The starting design is a 120-residue nanobody that sits across a largely helical surface of its target, the SXP/RAL-2 family Ani s 5-like cation-binding domain-containing protein from Caenorhabditis. Binding was never measured; every structure and outcome here is a computed prediction.

Target sequence: MFKQLVLLSFCAFLAHATMNLPTQEEYDAELKAAGMTQGGIDGLRALSQKFVSQYPIVQANKEASDKFLADYNVEVQNYVKSMSPEDQKVYADSLKKYGLA

Starting nanobody: QVQLVESGGGMVQPGGSLRLSCAASGVKLIMGFSSWVRRAPGKGPEWVSTIYEFKGTTSYADSVKGRFTISRDNAKNTLYLQMNSLKPEDTALYYCATIYLTVEEFQRHWGQGTQVTVSS

Modelled complex:
């Protein structure tokens, strides 16, 4: 479960043979149109931005990158558990749409 | 089996340009994040640039902004780094790297590196 949340920030990769990837803005709009609250969207975007900004810094150090990925997965799990059941459902449906669940 | 093979390095004078390539097999680069990381002589690794799964999203280290451009050709499954206005401090071994998530865990792969030397 927690590994699928990292894929949300990078969603559409594993499901695509057609290369039909959204921009971040397009993906956020899909979530909003599906009924996710703005708070839910903002939190998922913040997690994605954290990964994007921090992983490159530790990427070449095996010990640091192993720790970052483990901590990140826990952080994502905790965030998703804090979402309303409705936001969680929109998120889960999004993962299925892109072949991530 | 996943392989990342860099090429395009060489010797160039300050102010010159080079384009690095990273050909991938066994994984599609569009499935994850792809990065260039460099190691200058006697120094630890320094992140250079990353291209993300979202269309058009890239980022750069401050030291290379405006001079380097990362891109990806999905049909050729190849990552590129266009390096312009090269300086002696850009001398390094340049690696490509990718990370993507499977159902169970993150997968990380590195190439062997290609040498860039900038000197008079």
């Amino acid at each position: 479960m927690f590994k699928q949340l990292v894929l949300l920030s990078f969603c559409a990769f594993l499901a695509h043979a057609t290369m039909n990837l959204p921009t971040q803005e397009e993906y956020d709009a899909e979530l909003k149109a599906a009924g996710m609250t703005q708070g839910g969207i903002d939190g998922l975007r913040a997690l994605s931005q954290k990964f994007v900004s921090q992983y490159p810094i530790v990427q070449a150090n095996k010990e640091a990158s192993d720790k970052f990925l483990a901590d990140y997965n826990v952080e994502v799990q905790n965030y998703v558990k804090s979402m309303s059941p409705e936001d969680q459902k929109v998120y889960a449906d999004s993962l299925k749409k892109y072949g991530l669940a | 089996q996943v392989q990342l093979v860099e090429s395009g390095g060489g010797m160039v004078q300050p102010g010159g340009s080079l384009r690095l390539s990273c050909a991938a097999s066994g994984v599609k680069l569009i499935m994850g994040f792809s990065s260039w990381v460099r190691r200058a002589p006697g120094k630890g690794p320094e992140w250079v640039s990353t291209i993300y799964e979202f269309k058009g999203t890239t980022s750069y280290a401050d030291s290379v902004k405006g001079r380097f451009t990362i891109s990806r050709d999905n049909a050729k499954n190849t990552l590129y780094l266009q390096m312009n206005s090269l300086k002696p401090e850009d001398t390094a071994l340049y690696y490509c790297a990718t990370i993507y998530l499977t159902v169970e865990e993150f997968q990380r792969h590195w190439g062997q590196g290609t040498q860039v030397t900038v000197s008079s």

Residues are numbered sequentially along each chain, without an antibody scheme. In CDR1, M31 lies against target F13 and L14, F33 meets target F10, F51 and V52, and S35 hydrogen bonds to target Q59. In CDR2, Y52 rests on target V52, while E53, F54 and K55 face the target's N-terminal stretch. In CDR3, I99 and F106 together cover target F51, Y55 and L69, and R108 pairs with target S65 and D66. Framework residues V37, P45, W47 and W110 gather around target P56 and A60. This design is the first running best, and each variant is built on the running best of the moment.

The predicted affinity of F33Y is a decline from the running best. The phenylalanine sits among target F10, F51 and V52, whereas the tyrosine variant cannot be placed reliably. A likely reason is that these nonpolar side chains offer the added hydroxyl no hydrogen bond partner.

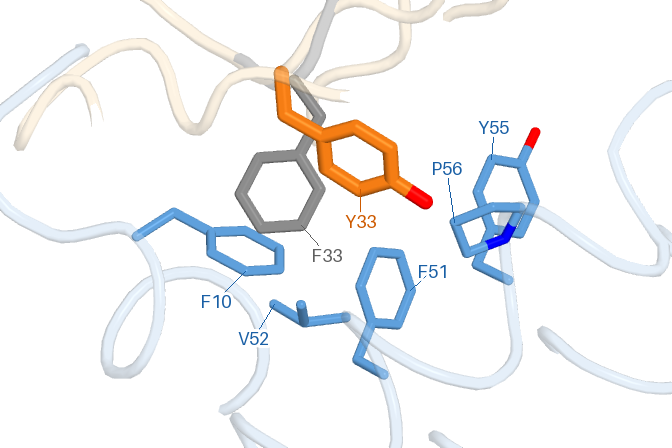
F33Y is overlaid on the earlier pose, with the old side chain in gray, the new one in orange, and target residues including F10, F51 and V52 in blue. Dashes in these pictures mark polar contacts in a single prediction; the text goes by what most predictions agree on, which may be fewer bonds.

In the I99R variant, modelled recognition of the target is far poorer than in the running best. Isoleucine fits against target Y55 and L69, and with arginine no dependable binding mode emerges. Burying a long, charged side chain on this hydrophobic patch is probably costly.

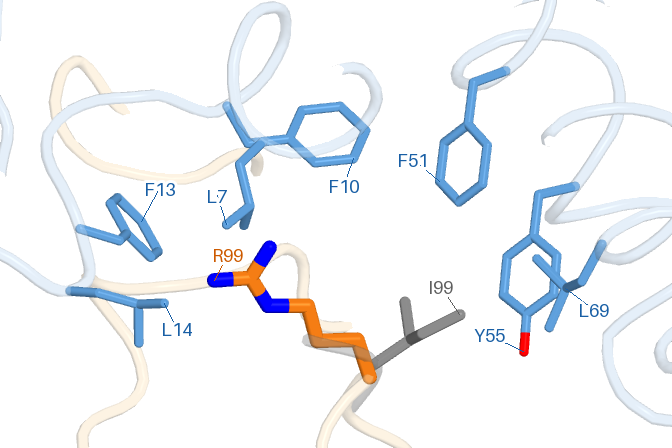
I99R is overlaid on the earlier pose near target F51, Y55 and L69.

If F54N+I99L is tested, it is expected to come out behind the running best. F54 touches target S9, P22 and T23, and I99 touches target Y55 and L69, but the variant's placement is uncertain. Either the lost ring or leucine's different branching could be responsible.

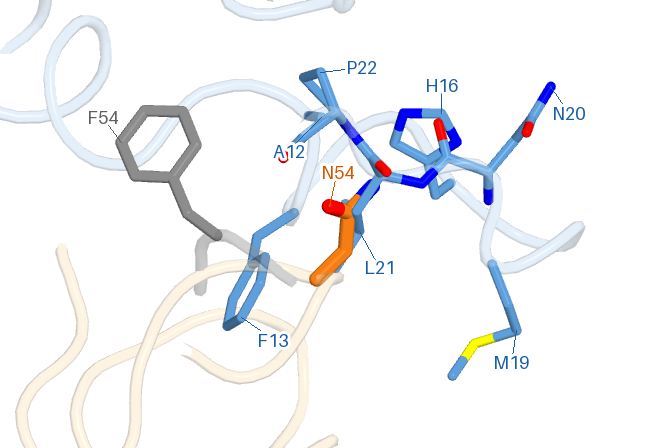
F54N is overlaid on the earlier pose near target F13, L21 and P22.

For E53G+F54S, predicted affinity improves on the running best. Glycine gives up the glutamate's contact with target F13, and serine only grazes target L21 and T23 where phenylalanine met S9, P22 and T23. The nanobody shifts, and its M31 also leaves target F13. Lost contacts do not explain a gain, though a smaller, more flexible CDR2 may let the binder settle better. Both changes carry forward.

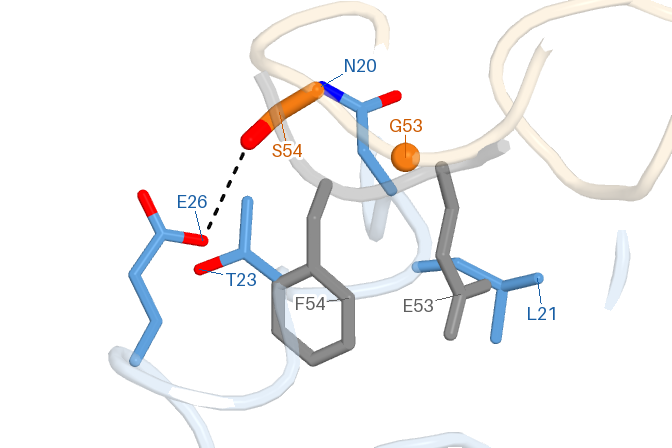
E53G+F54S is shown near target L21 and T23, with the old binder overlaid on the new pose.

With F33R+A97N, computed recognition is much poorer than in the running best. Beforehand, F33 rests on target F51 and V52, and A97 just reaches target Q59; afterwards the complex is ill defined. A charge on the hydrophobic patch is a plausible cause, although the larger asparagine may also crowd its neighbors.

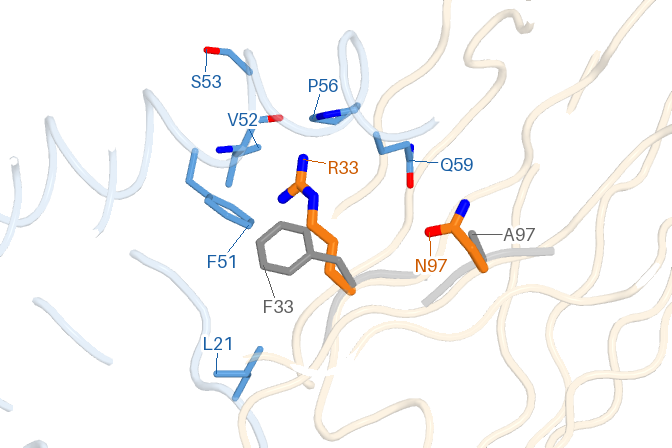
F33R+A97N is overlaid on the earlier pose near target F51, V52 and Q59.

K55A+R108K is predicted to fall behind the running best. Alanine retains little of the lysine's contact with target T23, and binder V37 loses touch with target Q59. K108 preserves the arginine's hydrogen bond to target S65, salt bridge with D66 and contact with L69. The cost may lie in the reduced packing, or in a difference between lysine and arginine that these contacts do not reveal.

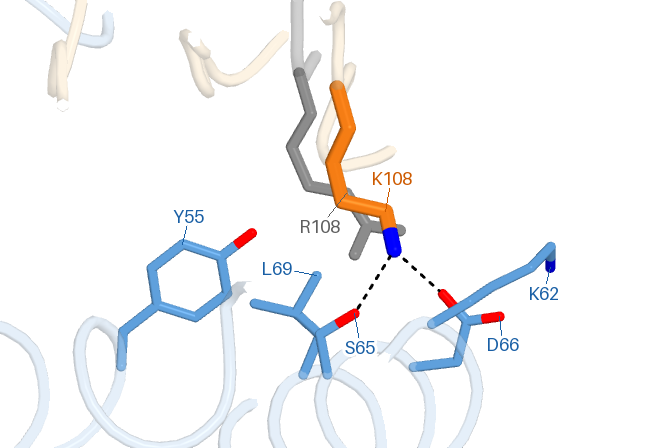
R108K is shown with target S65, D66 and L69.

Modelled affinity for K55S+F106I drops steeply from the running best. K55 leans on target T23 and F106 spans target F51 and L69, while the variant finds no convincing position. Isoleucine is still hydrophobic, so the ring's size and shape may matter, but the shortening at position 55 could share the blame.

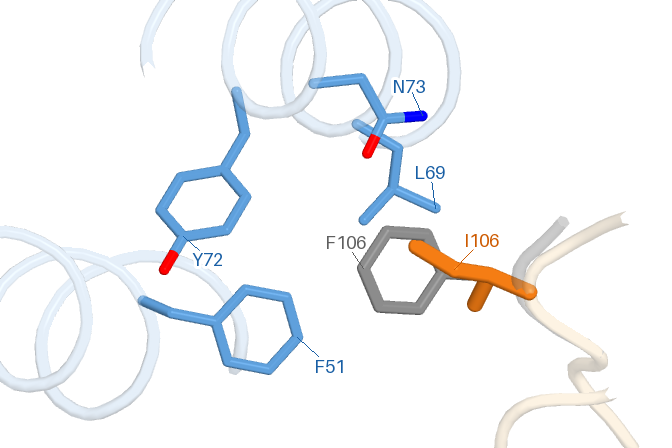
F106I is overlaid on the earlier pose near target F51, L69 and Y72.

In the S35T+S54M variant, predicted recognition is far weaker than in the running best. S35 hydrogen bonds to target Q59 and S54 brushes target L21 and T23; the new contacts cannot be assigned with confidence. Threonine keeps a hydroxyl, but both changes add bulk, suggesting that at least one site is short of room.

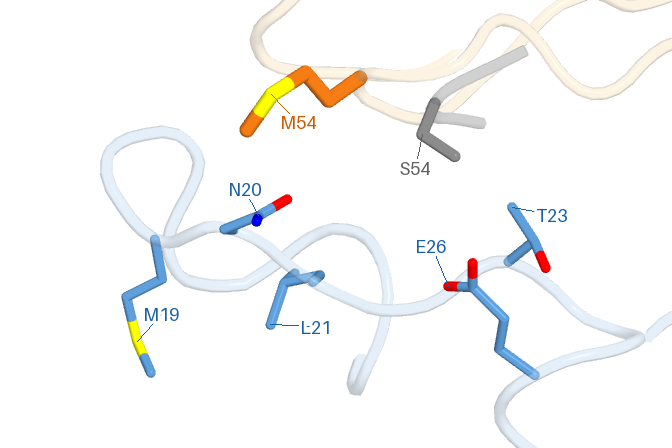
S54M is shown with target N20, L21 and T23.

If I99Y+R108S is tested, it is expected to finish far behind the running best. A large ring replaces the isoleucine beside target Y55 and L69, and serine cannot reproduce the arginine's salt bridge with target D66. No reliable arrangement results, and crowding, lost charge or both could account for that.

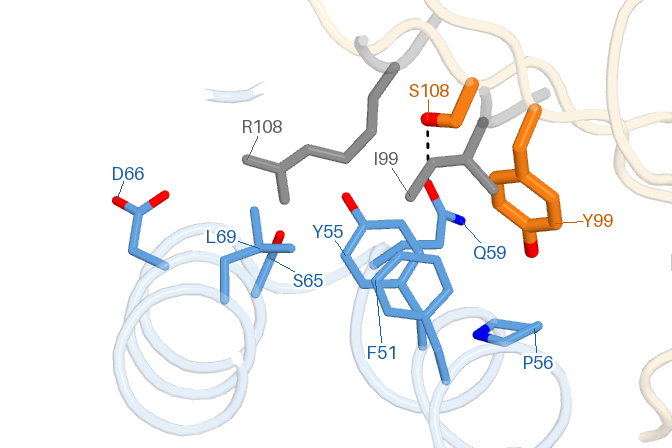
I99Y+R108S is shown with target Y55, D66 and L69.

The computed affinity of K55Y shows no real departure from the running best, so the lysine stays. Both side chains lie against target T23. The binder's position 55 therefore seems able to do without a positive charge when that contact is maintained.

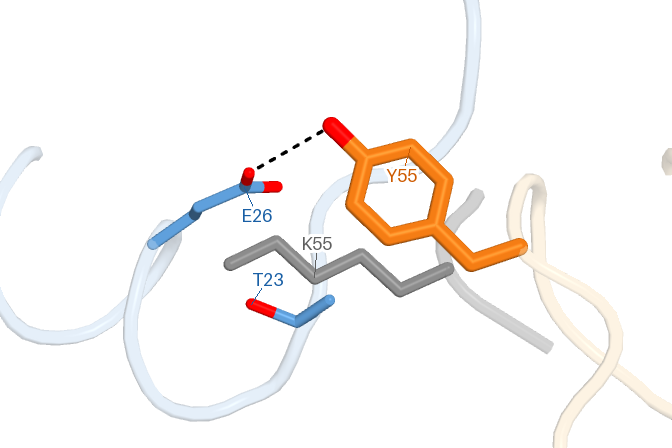
K55Y is shown with target T23 and E26.

With M31L+R108Q, recognition is predicted to be much poorer than in the running best. At this stage M31 touches target A15 and R108 engages target S65, D66 and L69, but the variant has no well-defined placement. Glutamine can hydrogen bond yet cannot form a salt bridge, which offers one explanation, although the leucine's effect is not separated here.

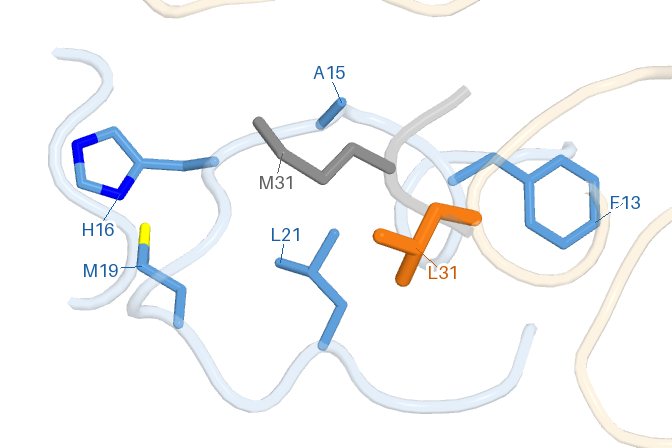
M31L is shown with target F13, A15 and H16.

T50W+L101V is expected to come out ahead of the running best. Threonine only skims target P56 and Q59, whereas tryptophan spreads over target V52, Y55 and P56. Valine keeps the leucine's contact with target L100 and adds target A12. Binder V37 and W110 lose their contacts with target Q59 and A60, respectively. The broad indole plausibly outweighs those losses by covering nonpolar helix surface, though the credit belongs to the pair. Both changes carry forward.

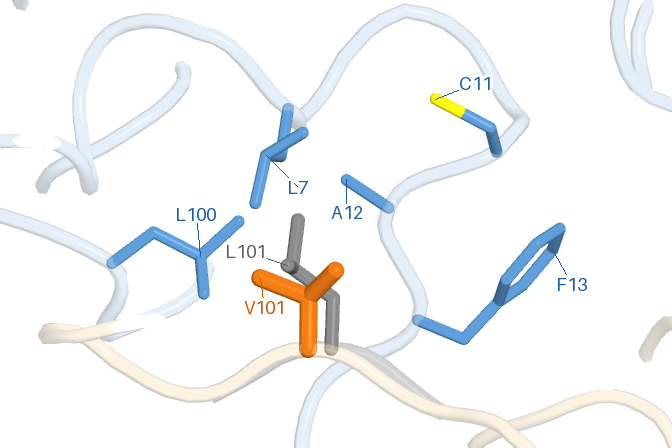
L101V is shown with target C11, A12 and L100.

For F33L+Y100M, predicted affinity falls sharply from the running best. Leucine fails to hold the phenylalanine's contacts with target F51 and V52, and binder W50 comes away from target Y55. Neither residue at binder position 100 touches the target consistently. This points to leucine being too small for the site, without excluding an indirect effect of Y100M on CDR3.

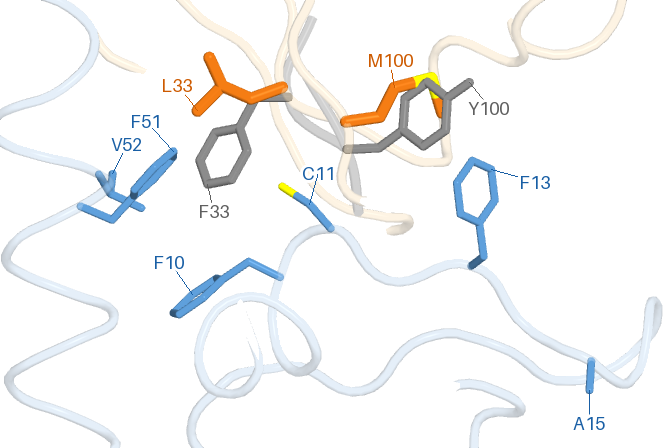
F33L+Y100M is shown with target F10, F51 and V52.

In the V27F+M31L variant, modelled recognition is about equal to that of the running best, and neither change is kept. Binder position 27 makes no lasting contact either way. M31, now against target L14 and H16, becomes a leucine that lightly brushes target L14, A17, M19 and L21. This tolerance suggests that R108Q was the costlier part of M31L+R108Q, though the background has since changed.

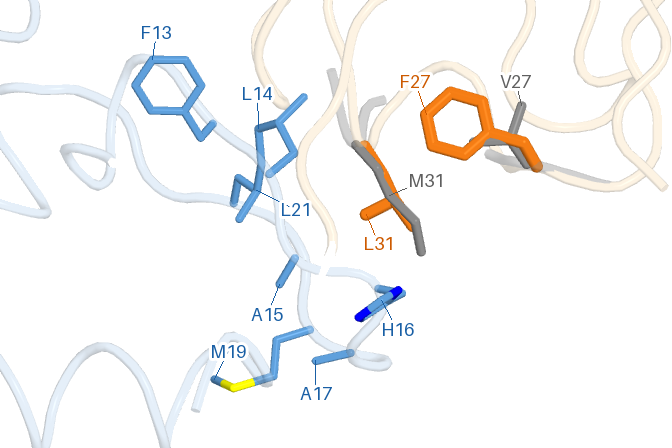
V27F+M31L is shown with target L14, H16, A17 and M19.

If F33Y+F106T is tested, it is predicted to trail the running best by a wide margin. Both phenylalanines touch target F51, with F33 also reaching target V52 and F106 reaching target L69 and N73. The variant cannot be positioned with confidence. F33Y was already unfavorable alone, and a small, polar threonine probably weakens the same hydrophobic cluster further.

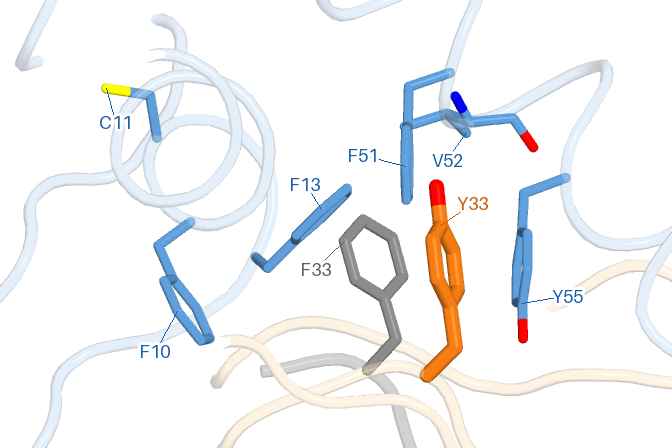
F33Y is shown with target F10, F51 and V52.

Computed affinity for Y100V+R108N shows a large decline from the running best. Binder Y100 has no persistent partner on the target, while R108 holds target S65, D66 and L69. The variant's binding mode is unresolved. A short, neutral asparagine is the likelier culprit, although valine could alter the loop's shape.

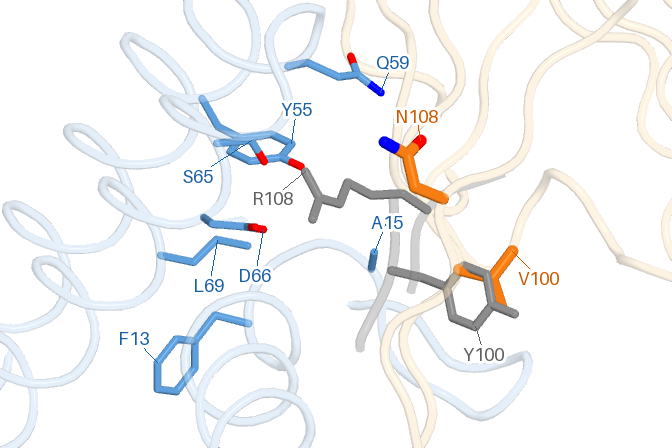
Y100V+R108N is shown with target S65, D66 and L69.

In the E105G variant, predicted recognition improves over the running best. Glutamate and glycine both make only glancing contact with target K3, so the contacts do not explain the gain. Glycine may allow CDR3 a more comfortable backbone conformation. The change carries forward.

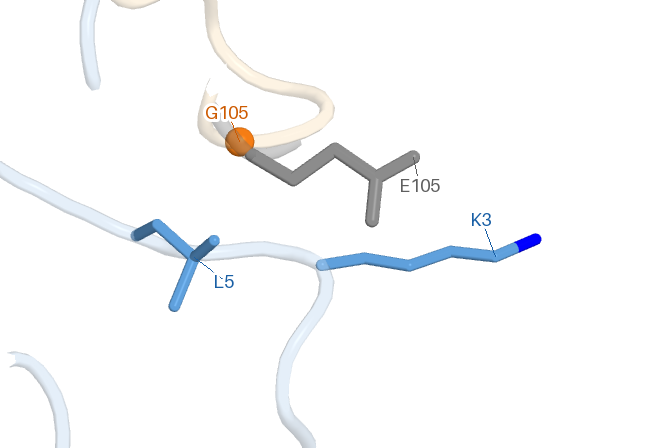
E105G is shown with target K3 and L5.

S54W+E104Y is expected to land far behind the running best. The backbone of S54 now hydrogen bonds to that of target L21, and tryptophan replaces this bond with packing against the same residue. Binder position 104 trades a faint contact with target K3 for one with Q4. The nanobody shifts: its F33 gains target P56 but loses F51, V37 regains target Q59, W50 leaves target Y55, and K28 loses a hydrogen bond to the backbone of target A17. Bulk at position 54 may be levering the binder off the hydrophobic patch.

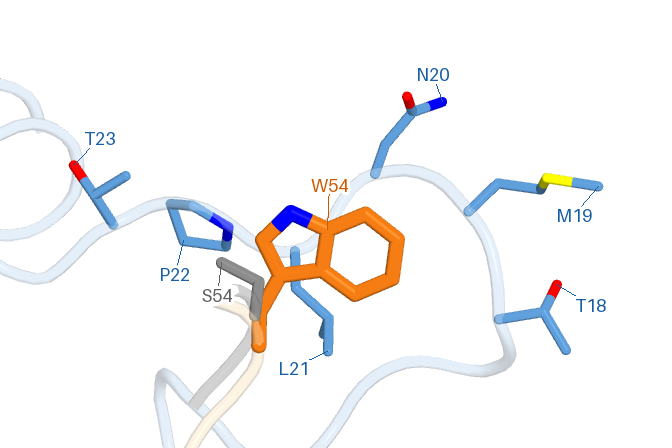
S54W is shown with target N20, L21 and P22.

The best design overall carries T50W+E53G+F54S+L101V+E105G. It is predicted to bind far better than the start, and its interface is modelled with confidence.

Final nanobody: QVQLVESGGGMVQPGGSLRLSCAASGVKLIMGFSSWVRRAPGKGPEWVSWIYGSKGTTSYADSVKGRFTISRDNAKNTLYLQMNSLKPEDTALYYCATIYVTVEGFQRHWGQGTQVTVSS

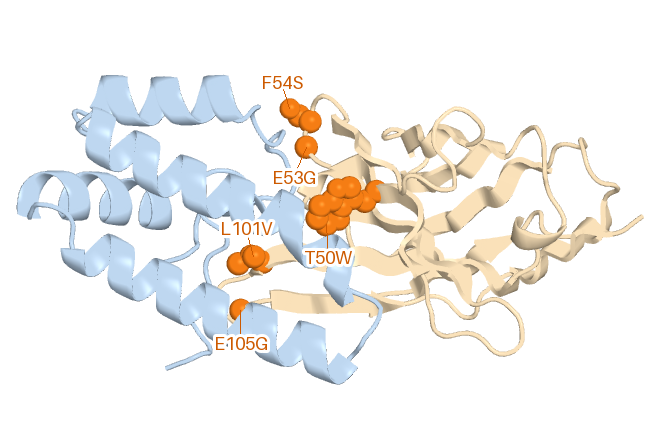
The final complex is shown with the target in pale blue, the binder in pale orange, and the side chains that differ from the start as orange spheres.

The predictions favor a binder that covers the target's helical patch of F51, V52, Y55, P56 and L69 with well-fitted hydrophobic side chains: phenylalanine at 33 and 106, isoleucine at 99 and tryptophan at 50. Beside this core they favor serine at 35, hydrogen bonded to target Q59, and arginine at 108, paired with target S65 and D66. Elsewhere in the binder's loops, smaller residues fare well: glycine at 53 and 105, serine at 54 against the backbone of target L21, and valine at 101 against target L100. Binder positions 27, 31 and 55 appear to allow some variation.

Many of these preferences rest on paired changes; those isolated by single changes are phenylalanine over tyrosine at 33, isoleucine over arginine at 99, and glycine over glutamate at 105. Taken together, the predictions argue against adding polarity or charge to the hydrophobic core, shrinking its aromatic rings, replacing R108, or putting a bulky side chain at binder position 54.